# Side-chain substitutions in a minibinder against an Aha1-like domain

The target was an Activator of Hsp90 ATPase homologue 1/2-like C-terminal domain-containing protein from Actinomycetes: MASTPDVAKSVTVEATIEQAFAIFAGRPIEWWPESHVFVKDRQAITIEPFVGGRYFERGADGEEIAWGTITEWDPPKRLVMTWRVGPYWQPIFDDEKASFIKVDFEVVGPATTKVTLTHADLHRHGEIAEGIHKALDGPSPGETLEKYAGVVERHVPKAA

The starting design was a 63-residue minibinder: GVLLEYDPREKMFYILIGYEDPNGEPRYLFMFFLAPSEEGRDEVMRFAENLYRKILDYVERNR

Predicted structure:
């Protein structure tokens, strides 16, 4: 039985691996698409920095909704979390049916880092896996990662 | 420990959490929390302190 293929997108940013990781983990409120939201008046998006922590959003009324659970936390090189969000931005409540987001940071120059975001193990979504793959294989994940790269450019001085 | 500062220009709180990891090395987590004014400081501080407590619990379990 063929499994649903992964979807991976990459950007290269002018930042050290430590800076690239820190901006990814600390500033998602600045680059995550505003339309991709469950809570009202979102104030924060937080990645808890430990295995078992949450990847979650917080709204102005105090509501918190998790998108996934951290399964690997290895700064500055890698983080992995379950992904409990469907292709039309709807919740998936069963973590055994959640796919994974894997984020890898790779040094490619003295102040240059390649950041790869992979949606992996999409077969875990079961009957909706192909729909999720089709949605993720479109432009949206690449556009989100380009916004992340823009945030890096705004906050990291260029090397002389 | 937890440091919380408000930036009225960007309309957000800057949260800095410093802690020692299980190996005793200093670590810093920073993040941002949107707010229209400084009025919500107590709520944002409670949010940050709860996260700090979870981090310390994790460190204790993995020492």
């Amino acid at each position: 039985m063929a499994s649903t293929p992964d979807v991976a997108k990459s950007v290269t940013v002018e930042a050290t691996i430590e800076q690239a990781f820190a901006i990814f983990a600390g500033r998602p409120i600045e680059w995550w698409p505003e339309s991709h939201v469950f809570v009202k008046d979102r104030q924060a998006i937080t990645i808890e920095p430990f295995v078992g922590g949450r990847y979650f959003e917080r709204g102005a009324d105090g509501e918190e909704i998790a998108w996934g659970t951290i399964t690997e936390w290895d700064p500055p090189k890698r983080l992995v979390m379950t992904w409990r969000v469907g292709p039309y931005w709807q919740p998936i409540f069963d973590d055994e049916k959640a796919s994974f987001i894997k984020v890898d940071f790779e040094v490619v120059g003295p102040a240059t880092t390649k950041v790869t975001l992979t949606h992996a193990d999409l077969h875990r979504h079961g009957e909706i896996a192909e729909g999720i793959h089709k949605a993720l294989d479109g432009p949206s994940p690449g556009e989100t990662l380009e916004k992340y790269a823009g945030v890096v450019e705004r906050h990291v001085p260029k090397a002389a | 420990g937890v440091l919380l500062e408000y930036d009225p220009r960007e309309k957000m709180f800057y949260i800095l959490i410093g802690y020692e990891d299980p190996n005793g090395e200093p670590r810093y987590l920073f993040m941002f929390f949107l707010a229209p004014s400084e009025e919500g400081r107590d709520e944002v501080m409670r949010f940050a302190e709860n996260l700090y407590r979870k981090i310390l619990d994790y460190v204790e379990r993995n020492r």

The site spanned a helical patch of the target around R27 and I29, strands bearing Q43, A44, T46, F56 and R58, and a loop containing E48, P49 and F50. The binder met it with its third strand (L29 to L34) and its helix (E43, F47, L51, K54, I55 and Y58).

All structures and effects came from computational prediction, and none was measured in a laboratory. Each candidate was made from the best design so far, the incumbent, and compared with it.

## F33I

Binder F33, on the third strand, lay against target Q43, A44 and R58. Replacing it with isoleucine was predicted to destabilize the complex. No reliable binding mode emerged, but a short, branched side chain probably could not cover the same surface as a flat ring.

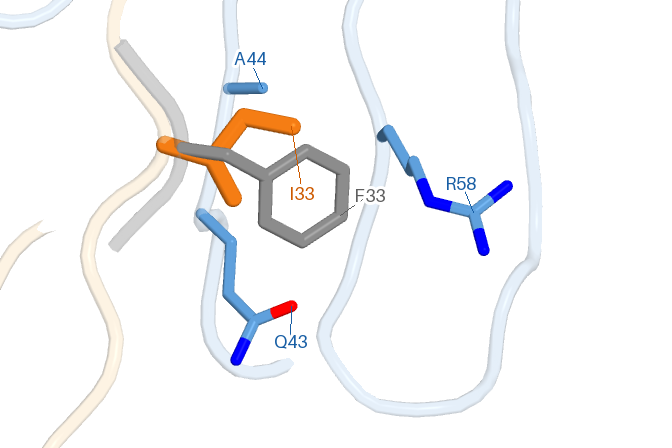
Binder F33I is shown with target Q43, A44 and R58, with the old side chain gray, the new one orange and target residues blue. Throughout, dashed lines are the polar contacts of just the one model drawn; the text goes by what most predictions agree on, which may be fewer bonds.

## M31Q and A35G

Binder M31 rested on target T46, while A35, in the loop after the third strand, only grazed target Q43. Together, the substitutions were predicted to destabilize the complex, and the binder's placement was uncertain. A polar amide may have packed less well than methionine, or glycine may have loosened the loop.

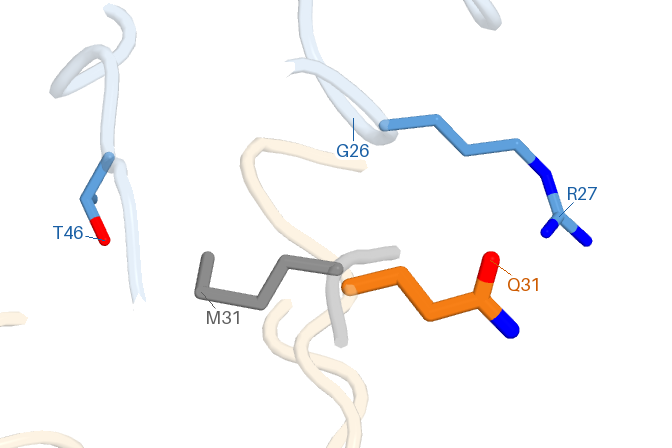
Binder M31Q is laid onto the earlier pose beside target G26, R27 and T46.

## K54R

On the binder helix, K54 formed a salt bridge with target E48, touched target F50 and lay near the like charge of target R54. Arginine was predicted to stabilize the complex greatly, and this candidate became the incumbent.

Binder R54 kept the salt bridge and now packed against target E48 and R54, while binder L51 gained contact with target T46. Arginine spreads its charge over a flat guanidinium group, which can pair with a carboxylate while lying against another arginine. That may explain its fit at this mixed-charge patch.

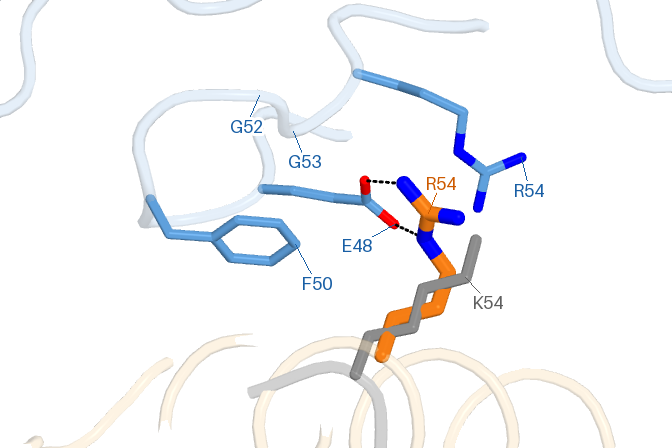
Binder K54R is shown with target E48, F50, G52, G53 and R54.

## F30N and F47I

Binder F30 lay on target A22 and G26, and binder F47 reached from the helix to target F56 and R58. The predicted effect of replacing both was a large destabilization, with no dependable pose. Loss of aromatic packing was a likely cause, although the share of each substitution was unknown.

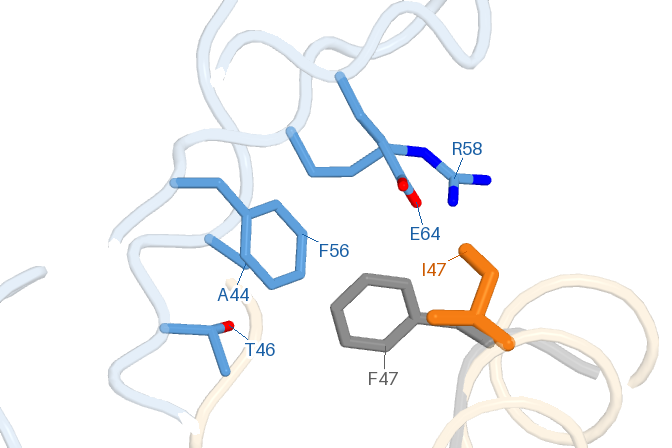
Binder F47I is laid onto the earlier pose near target A44, T46, F56, R58 and E64.

## F33Y

This substitution added a hydroxyl to the binder ring that contacted target Q43, A44 and R58. It was predicted to destabilize the complex severely. A hydroxyl can be costly to bury, but the binder could not be placed with confidence, so no contacts were available to establish a cause in this sequence.

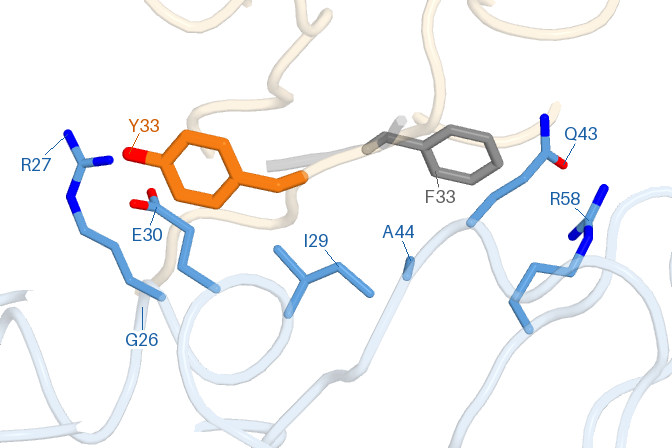
Binder F33Y is laid onto the earlier pose among target residues including Q43, A44 and R58.

## I55Q

Binder I55, on the helix, sat against target P49 and F50. With glutamine there, the complex was predicted to be far less stable, and its geometry was uncertain. The proline and phenylalanine rings offer no hydrogen-bond partners to an amide, which probably gave up water for little return.

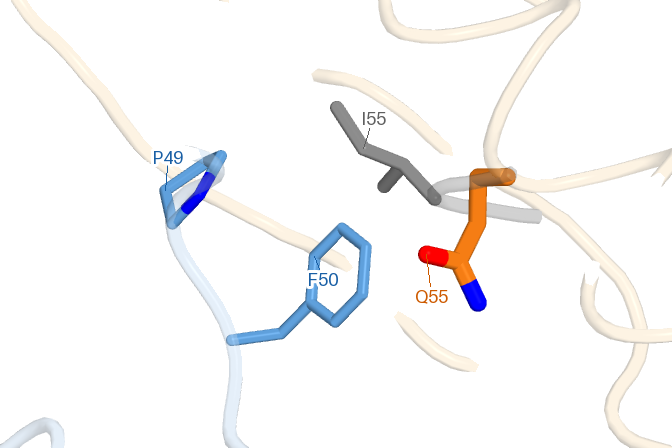
Binder I55Q is shown beside target P49 and F50.

## Y14E and F32Q

Binder Y14, on the second strand, had no consistent target contact, whereas binder F32 leaned on target R27. The pair of substitutions was predicted to stabilize the complex, and both were carried forward.

Binder Q32 contacted target R27, I29 and E30 and formed a hydrogen bond to E30. Binder F30 exchanged target A22 for R27, and binder L51 lost target T46. Glutamine plausibly suited this charged patch better than a nonpolar ring. Binder E14 still made no consistent contact, but an indirect contribution could not be excluded.

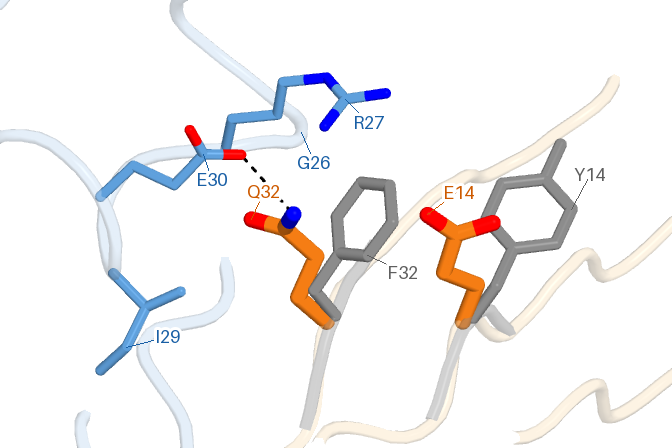
Binder F32Q and Y14E are shown with target G26, R27, I29 and E30.

## L34E and F47E

Binder L34 touched target I29 and Q43 and hydrogen-bonded to Q43 through its backbone. Binder F47 covered target F56 and R58. Glutamate at both positions was predicted to destabilize the complex.

Binder E34 kept its packing and its bond to the backbone of target Q43, but lost its other hydrogen bonding there. Binder E47 gained a salt bridge to target R58, yet lost F56 and approached the like charge of E64. Binder M31, L51 and R54 lost packing on target T46, F56 and E48, respectively, though binder R54 gained target F50. The new ion pair apparently did not repay these losses.

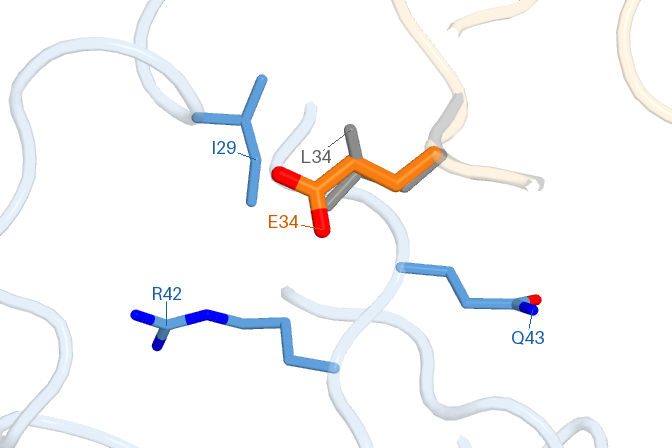
Binder L34E is shown with target I29, R42 and Q43.

## L34I

Binder L34, in contact with target I29 and Q43, was exchanged for its isomer. Predicted stability was essentially unchanged, so the incumbent stood. Isoleucine preserved the packing and backbone hydrogen bonds, suggesting that branching mattered little here.

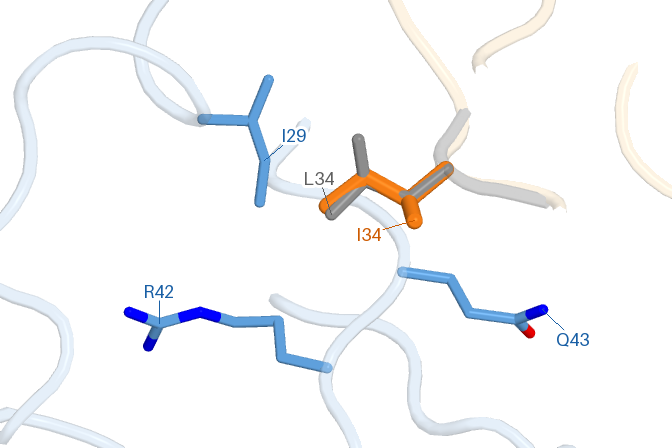
Binder L34I is shown beside target I29, R42 and Q43.

## F47V

Valine replaced the binder ring that lay on target F56 and R58. This substitution alone was predicted to destabilize the complex.

Binder V47 scarcely reached target R58, and binder M31, L51 and R54 lost the same packing as in the double-glutamate candidate. The phenylalanine therefore seemed to help seat other parts of the interface as well as make its own contacts.

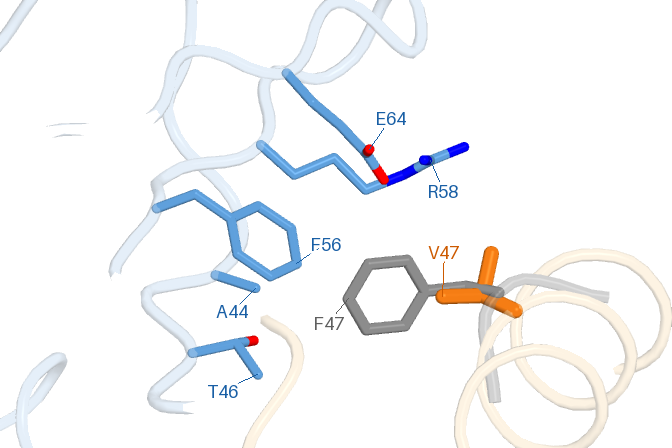
Binder F47V is shown with target A44, T46, F56, R58 and E64.

## F33Y with E14 and Q32 present

Binder F33 still contacted target Q43, A44 and R58 when tyrosine was introduced into the newer incumbent. This time the predicted effect was neutral, and phenylalanine was retained.

Binder Y33 kept those contacts and added a hydrogen bond to target R58, with no evident benefit. Its background differed from the earlier one only by Y14E and F32Q, which may have made the interface more tolerant. The effect of a substitution can depend on the surrounding sequence.

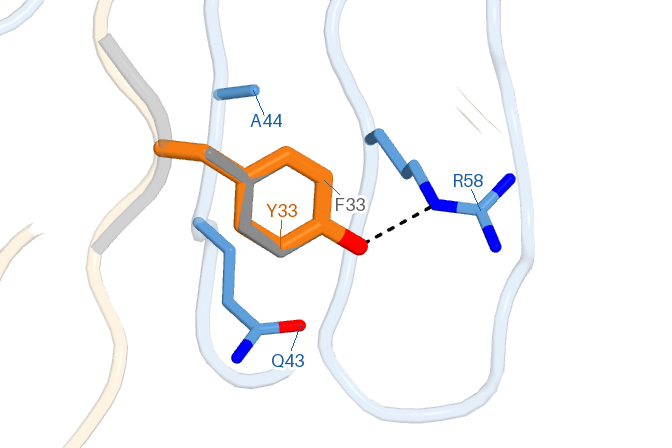
Binder F33Y is shown with target Q43, A44 and R58.

## R54D and Y58T

Binder R54 paired with target E48 and lay against target R54, while binder Y58, a helical turn away, touched target F50. A large destabilization was predicted for this candidate, which had no trustworthy pose. Aspartate would be expected to repel target E48, and threonine to cover less of F50. Either or both could have been responsible.

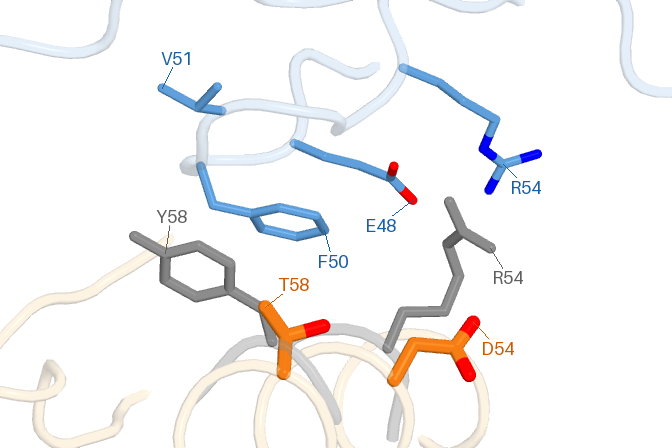
Binder R54D and Y58T are laid onto the earlier pose near target E48, F50, V51 and R54.

## Y19V

Binder Y19, on the second strand, only brushed target P49. Valine was predicted neither to stabilize nor to destabilize the complex appreciably, and it was not kept. Binder V19 had no persistent target contact, while binder R27 gained a hydrogen bond to the backbone of target P49. The tyrosine appeared to be peripheral.

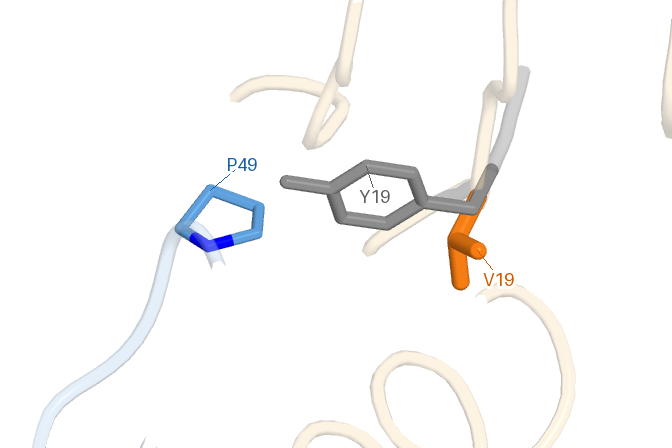
Binder Y19V is shown near target P49.

## Q32R and F47S

Binder Q32 contacted target R27, I29 and E30, and binder F47 rested on target F56 and R58. Changing both was predicted to destabilize the complex sharply, and left the binding mode unresolved. Given the F47V result, loss of the ring probably contributed. The effect of arginine, near both positive and negative target residues, could not be separated from it.

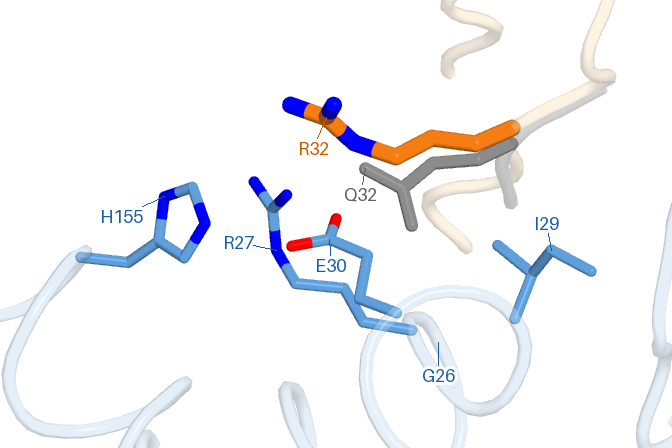
Binder Q32R is shown with target G26, R27, I29, E30 and H155.

## L29I

Binder L29, on the third strand, touched target P49. Isoleucine left predicted stability about where it was, and the incumbent remained. The proline contact survived, although binder R54 no longer packed against target R54. Either aliphatic side chain seemed adequate.

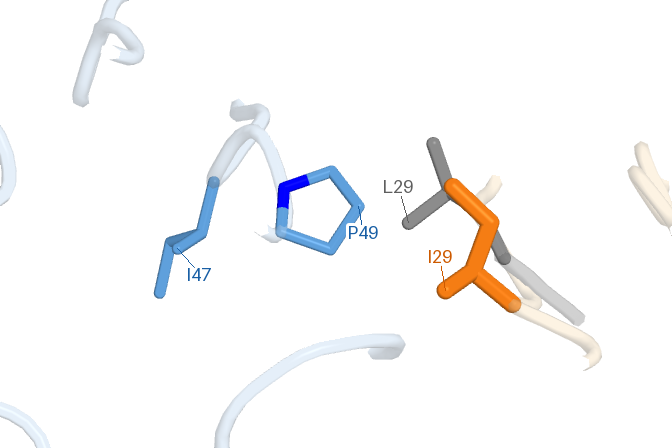
Binder L29I is shown beside target I47 and P49.

## L51I

In the incumbent, L51 on the binder helix contacted target E48 and F56. Isoleucine was predicted to stabilize the complex and was carried forward.

Binder I51 retained only the contact with target F56, so the contacts did not explain the gain. Branching closer to the backbone may have given a better fit against the target strands.

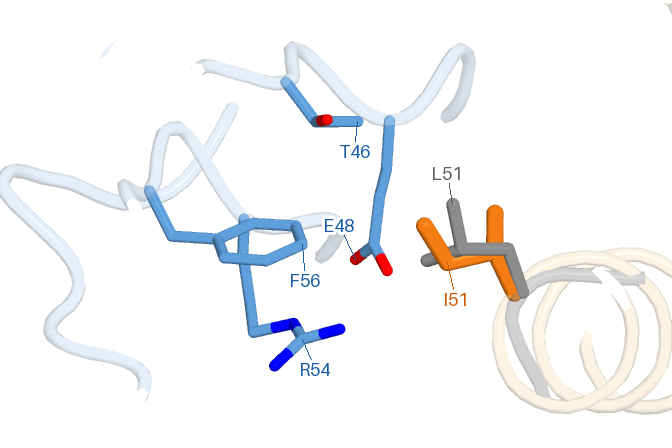
Binder L51I is shown with target T46, E48, R54 and F56.

## M31Q and F33Y

Binder M31 lay on target T46, and binder F33 on target Q43, A44 and R58. The combined substitutions were predicted to destabilize the complex greatly.

The binder shifted. Its Q31 only skimmed target A22, A25 and G26, while its Y33 made a backbone hydrogen bond with target G26 and both packed on and hydrogen-bonded to R27. Binder Y19 and L29 left target P49, binder F30 moved from target G26 to T46, and binder E10 approached the like charge of target E30. Because F33Y alone had been neutral in a similar background, suspicion fell on M31Q or on the combination.

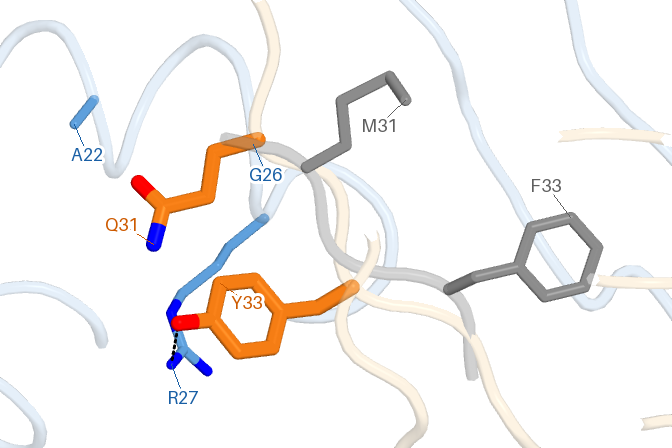
Binder F33Y and M31Q are shown with target A22, G26 and R27, with the old binder laid onto the new pose.

## Y14E, F32Q, L51I and K54R combined

The best design was the L51I candidate: GVLLEYDPREKMFEILIGYEDPNGEPRYLFMQFLAPSEEGRDEVMRFAENIYRRILDYVERNR

Relative to the start, its four substitutions were together predicted to stabilize the complex greatly, and its interface was modelled with confidence.

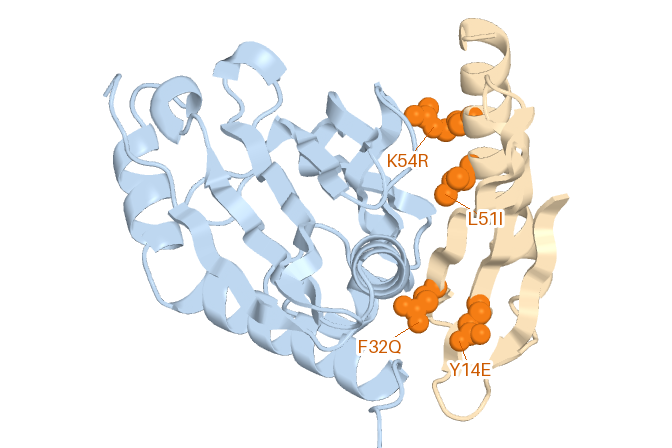
The final complex is shown with the target pale blue, the binder pale orange and side chains that differ from the start as orange spheres.

## What the predictions favored

On the binder helix, the predictions favored phenylalanine at 47 against target F56 and R58, isoleucine at 51 against F56, and arginine at 54 paired with E48. Nonpolar I55 of the binder covered target P49 and F50. Binder Y58 also touched target F50, and binder E43 paired with target R58, but neither was varied alone.

On the third strand, phenylalanine at 33 was the most dependable choice, with tyrosine tolerated in only one background. Leucine or isoleucine served at 29 and at 34, where the backbone bonded to target Q43. Glutamine at 32, hydrogen-bonded to target E30, was favored together with binder E14. Keeping binder F30 and M31 nonpolar was supported only by paired substitutions.

The predictions argued against replacing the rings at binder positions 33 and 47 with smaller side chains, and against a polar residue at 55. With less certainty, because other substitutions accompanied them, they also disfavored acidic residues at 47 and 54, near target E64 and E48.